A nanobody against a DUF1428 domain-containing protein

This site poses a problem of mixed chemistry. Its helices and adjoining loop carry many acidic side chains, with nonpolar ones scattered among them, so a binder has to cover greasy surface without stranding charges away from water. The target is a DUF1428 domain-containing protein from an Anaerolineales bacterium, possibly one domain of it, and the binder is a 122-residue nanobody. All structures and outcomes here are computed, taken from an assessment of the modelled interface, and none is measured.

Target sequence: MFISIYIYRVPRENVDVFLRVQRDAAEIYRCWGAIDDVTFAPVSLEAKYGCAGFTGAFDIRDGEEVFIGVSSFHDRAHHDTVMAQVDRDERISELYEEVASLLDIGRVVRGEFERVERPGN

Starting nanobody: QVQLQESGGGLVQAGGSLRLSCAASGTISIIFRAGWYRQAPGKERELVAGITIFGGTKYADSVKGRFTISRDNAKNTVYLQMNSLKPEDTAVYYCAVRGTDRTRPYDLYIYWGQGTQVTVSS

Numbering runs sequentially along each chain, with no antibody scheme applied. Every edit is on the nanobody, and each mutant is built on and compared with the current lead, which at first is the starting design.

The first mutant, T52S in CDR2, is much less likely to bind, by the model. The original threonine only grazes target D87 and S93, and with serine the complex has no reliable predicted arrangement. Such light contacts do not explain so large a loss, though threonine's branched side chain may help shape the loop.

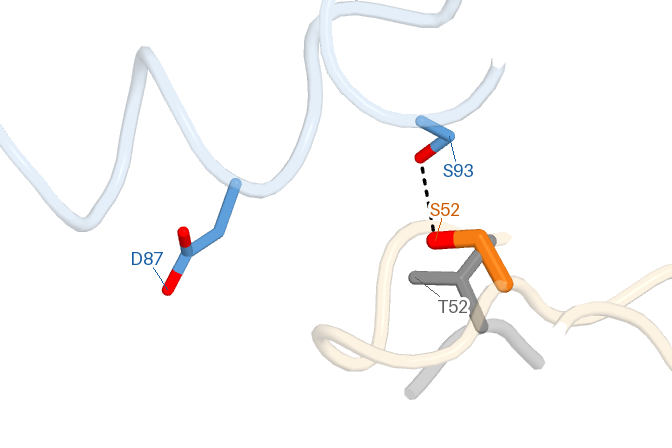
T52S beside target D87 and S93, with the old side chain in gray, the new one in orange and target residues in blue. These views use one predicted model apiece and draw its polar contacts as dashes; only those that persist from model to model count as bonds in the text.

L108V, in CDR3, also makes predicted binding far less likely. Leucine lies against target E97 and A100, while the valine mutant cannot be placed with confidence. Valine is just as nonpolar but shorter and branched nearer the backbone, so it may fail to reach the helix.

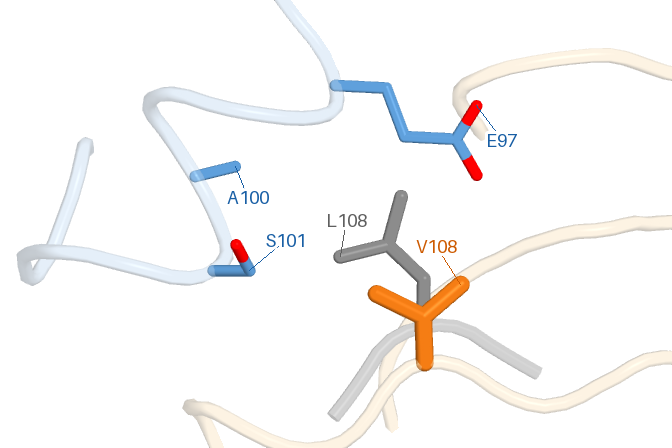
L108V with target E97, A100 and S101.

With R33D in CDR1, the modelled likelihood of binding falls sharply. Arginine forms salt bridges with target E90 and E97, and the mutant yields no dependable structure of the complex. Aspartate brings a negative charge to an acidic patch, which plausibly turns attraction into repulsion.

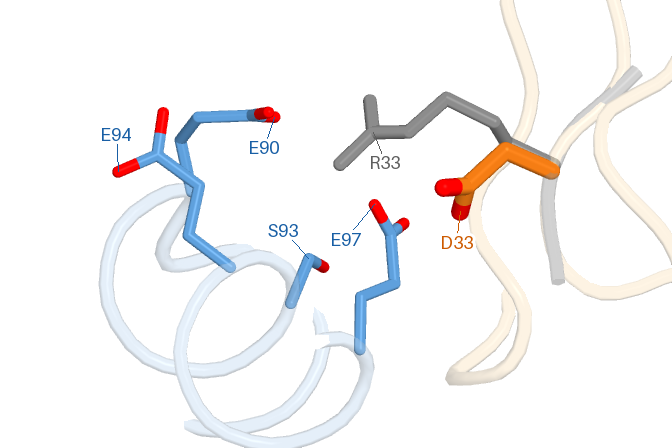
R33D, laid onto the earlier design's pose, with target E90, S93, E94 and E97.

The model rates F54Y, in CDR2, much less likely to bind. Phenylalanine nestles among target D87, I92, S93 and Y96, but the tyrosine mutant's placement is uncertain. The only addition is a hydroxyl, which may lack room there or lose its water without gaining a hydrogen-bond partner.

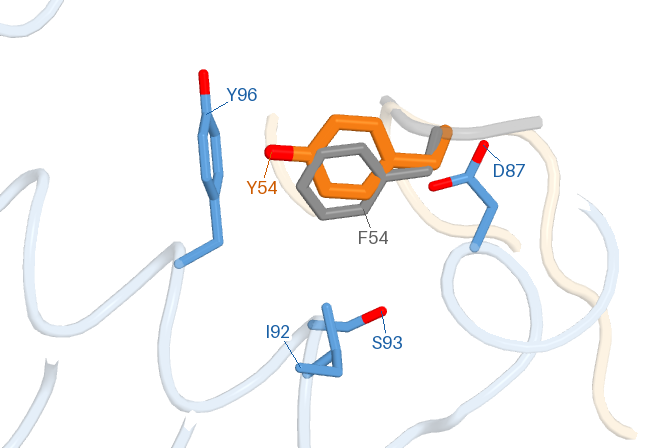
F54Y with target D87, I92, S93 and Y96.

R33P leaves the nanobody far less likely to bind in the prediction, and no trustworthy binding mode emerges. Proline cannot replace the salt bridges to target E90 and E97, and it also restricts the backbone. Together with the aspartate result, this suggests that the position needs its positive charge.

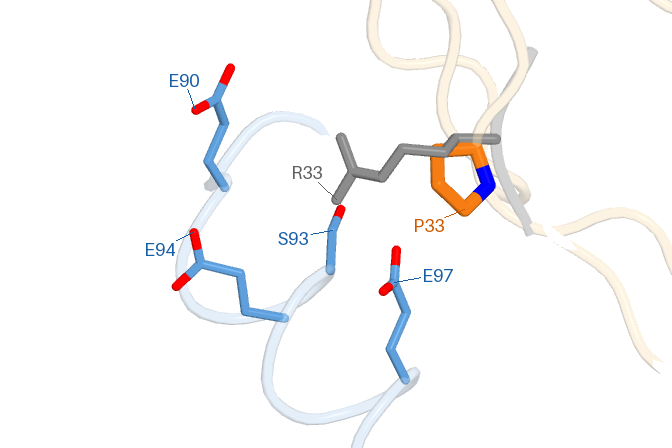
R33P with target E90, S93, E94 and E97.

I53L, in CDR2, is less likely to bind, by the model. Isoleucine rests on target Y96, whereas the leucine mutant has no well-defined position on the target. The two residues are isomers, so the branching pattern probably matters, either for fitting the tyrosine ring or for holding the loop.

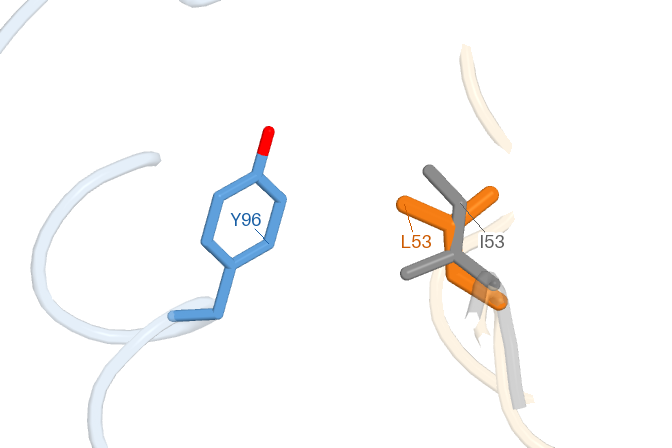
I53L with target Y96.

G56A, also in CDR2, comes out more likely to bind in the model. Glycine merely brushes target D87 and R88, while alanine settles against R88. The added methyl seems to fill a small gap, and it may also make the loop less flexible. This mutant becomes the current lead.

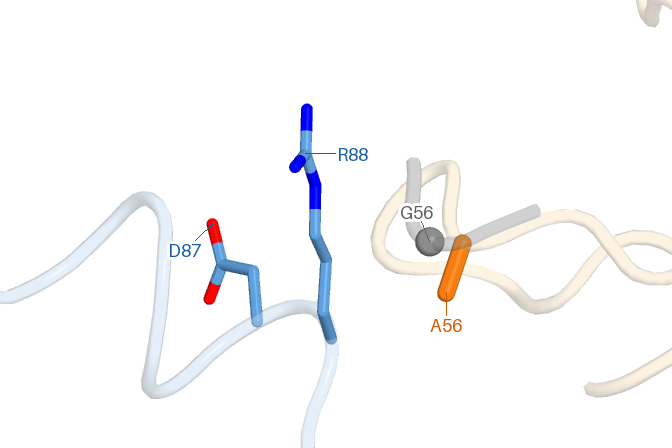
G56A with target D87 and R88.

T52Y lowers the predicted likelihood of binding. In place of threonine's faint contact with target D87 and S93, tyrosine leans on E90 and S93 and hydrogen-bonds to E94. Nanobody K58 gains contact and a salt bridge with E90, but nanobody R33 loses its bridge to that glutamate. The new interactions apparently do not repay the rearrangement. Both a smaller and a larger residue fare worse here, so threonine may suit the local geometry, and it stays.

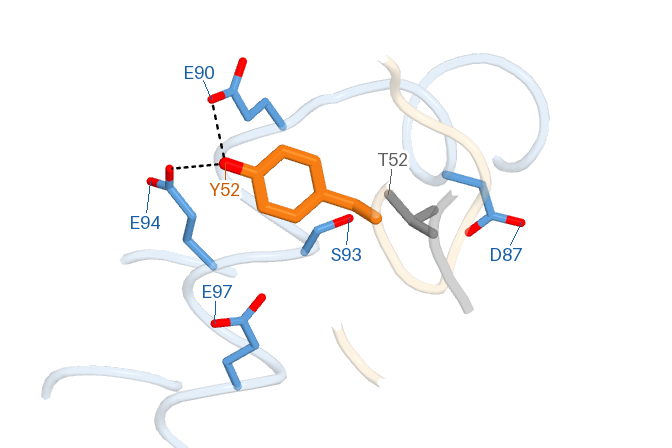
T52Y with target D87, E90, S93, E94 and E97.

For Y106R in CDR3, the model finds binding more likely. Tyrosine lies along target L102, L103 and D104, while arginine keeps L103 and touches S101 in place of the others. No salt bridge appears, so the contacts do not clearly explain the gain. A positive charge may simply suit this acidic neighbourhood. The edit joins G56A in the current lead.

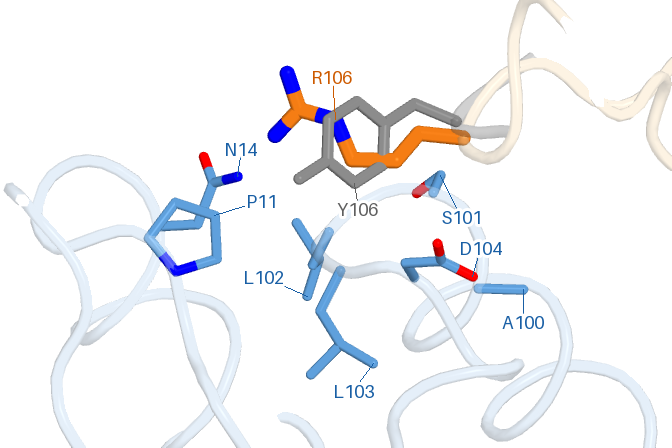
Y106R with target P11, N14, A100, S101, L102, L103 and D104.

I30M, in CDR1, is far less likely to bind according to the model. Methionine still touches target I105 as isoleucine does, but nearby nanobody F32 loses its own contact with I105. The longer, unbranched chain may disturb the way these nonpolar residues fit together.

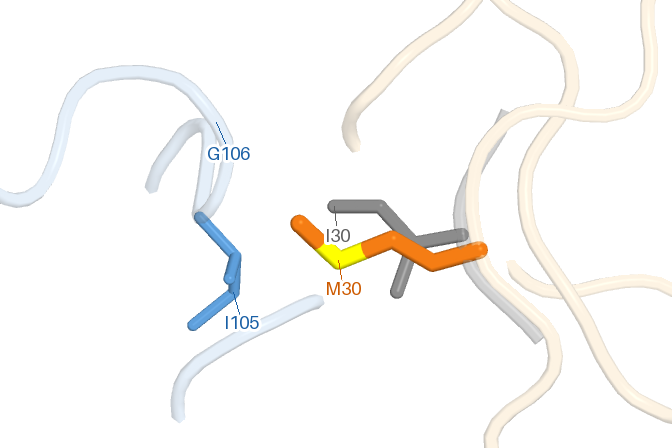
I30M with target I105 and G106.

R33K makes the nanobody less likely to bind, by the model. Lysine keeps the close contact and salt bridge with target E97 but gives up the bridge to E90. The loss is milder than with aspartate or proline, consistent with charge doing part of the job. Arginine's broad guanidinium group seems better able to span both glutamates.

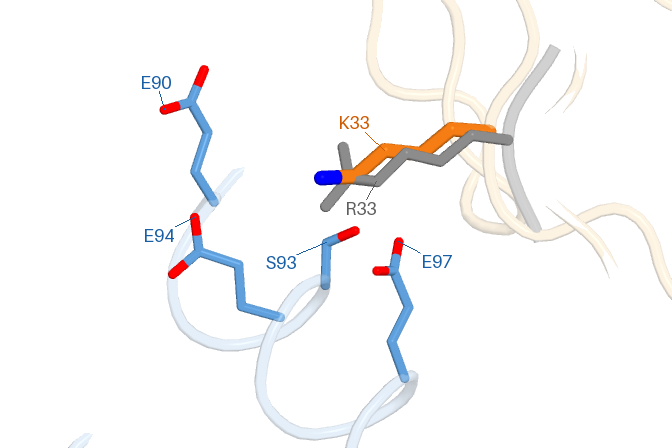
R33K with target E90, S93, E94 and E97.

I30V is about as likely to bind as the current lead in the prediction. Valine preserves the contact with target I105, and nothing changes elsewhere. It shares isoleucine's branch next to the backbone, which methionine lacks, so compact shape may count for more than length. The current lead keeps isoleucine.

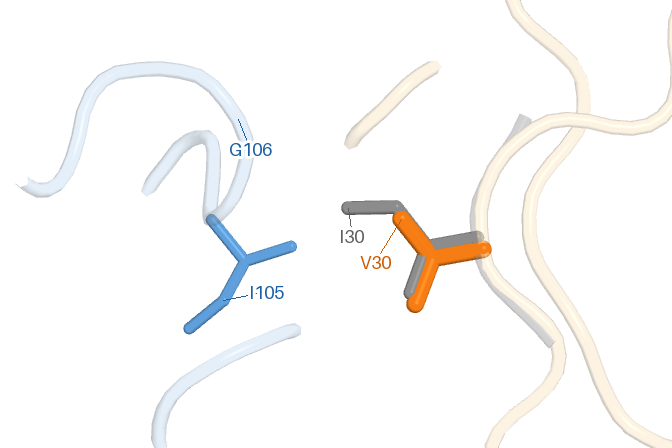
I30V with target I105 and G106.

With L108H, modelled binding becomes less likely. Histidine retains leucine's contacts with target E97 and A100, adds S101 and hydrogen-bonds to E97. Around it the interface shifts: nanobody T52 closes on target S93, and nanobody R98 presses against E97. Nanobody R33 trades its salt bridge with E90 for one with E94 and loses its packing against E97, while nanobody F32 leaves target I105. The polar ring seems to gain its hydrogen bond at the cost of the wider fit. With valine also disfavored, leucine's particular shape appears to matter.

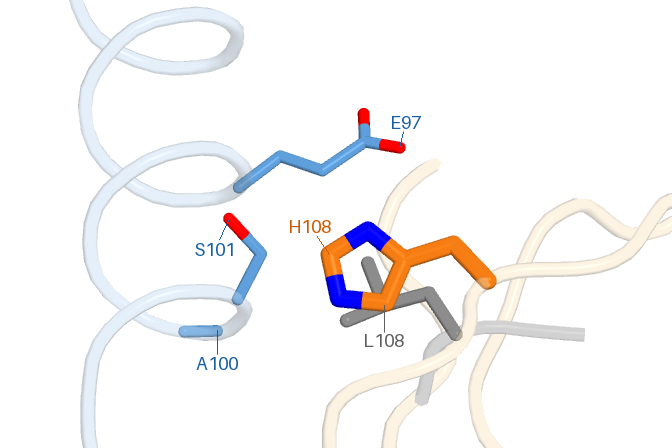
L108H with target E97, A100 and S101.

D101T, in CDR3, raises the likelihood of binding, by the model. Neither aspartate nor threonine at this nanobody position touches the target consistently, so contacts offer no explanation. Removing a negative charge might ease repulsion from the acidic site, or the edit might alter the loop's preferred shape. It is carried into the current lead.

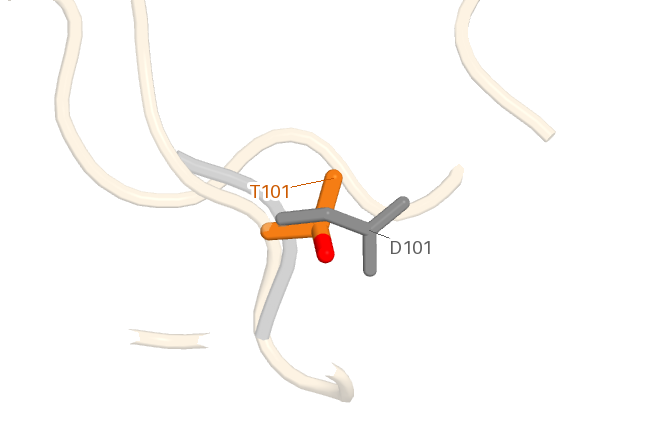
D101T, with no target residue close enough to be drawn.

R106Y, which restores the starting residue at that position, is predicted to be less likely to bind. Both side chains lie against target L103, so again the contacts do not separate them. The preference for arginine persists with D101T present, which fits the idea of a general charge effect without proving it. Arginine stays.

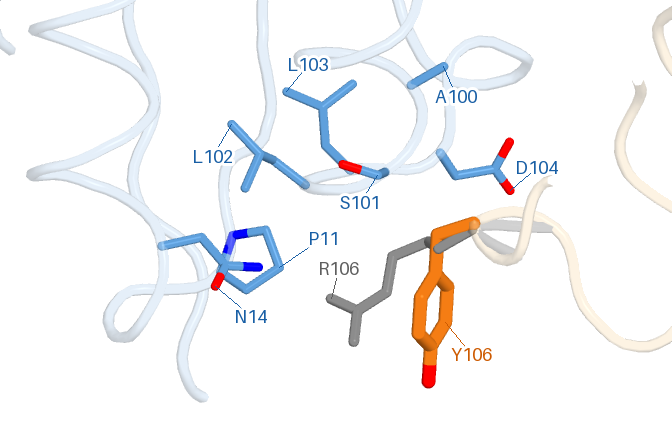
R106Y with target P11, N14, A100, S101, L102, L103 and D104.

The best design overall is G56A+D101T+Y106R. By the model it is much more likely to bind than the starting nanobody, and its interface is predicted with confidence. It keeps the central contacts of the start and adds A56 against target R88. In CDR3, P105 now touches target D104, and L108 also reaches target S101.

Final nanobody: QVQLQESGGGLVQAGGSLRLSCAASGTISIIFRAGWYRQAPGKERELVAGITIFGATKYADSVKGRFTISRDNAKNTVYLQMNSLKPEDTAVYYCAVRGTTRTRPRDLYIYWGQGTQVTVSS

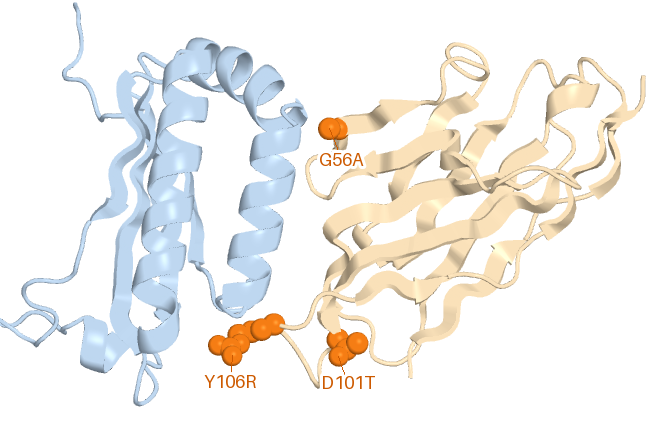
The whole final complex, with the target in pale blue, the nanobody in pale orange and the side chains that differ from the start as orange spheres.

For this target, the predictions favor positive charge facing the helical glutamates, flanked by closely fitted nonpolar side chains. Nanobody position 33 does best with arginine, which spans target E90 and E97, and nanobody R98 also pairs with E97. The nonpolar contacts come from F54 among target D87, I92, S93 and Y96, from I53 on Y96, and from L108 across E97, A100 and S101. A branched isoleucine or valine at position 30 covers target I105 together with nanobody F32, which also lies on Y96, E97 and A100. F32 and R98 are never varied, so their roles are inferred from contacts alone.

Around that core, the predictions favor threonine at 52, alanine over glycine at 56, threonine over aspartate at 101 and arginine over tyrosine at 106. They argue against aspartate, proline or even lysine at 33, a ring hydroxyl at 54, methionine at 30, and seemingly mild changes of shape at 52, 53 and 108. They also advise against buying a new hydrogen bond with an edit that pulls R33 away from target E90 or F32 away from target I105.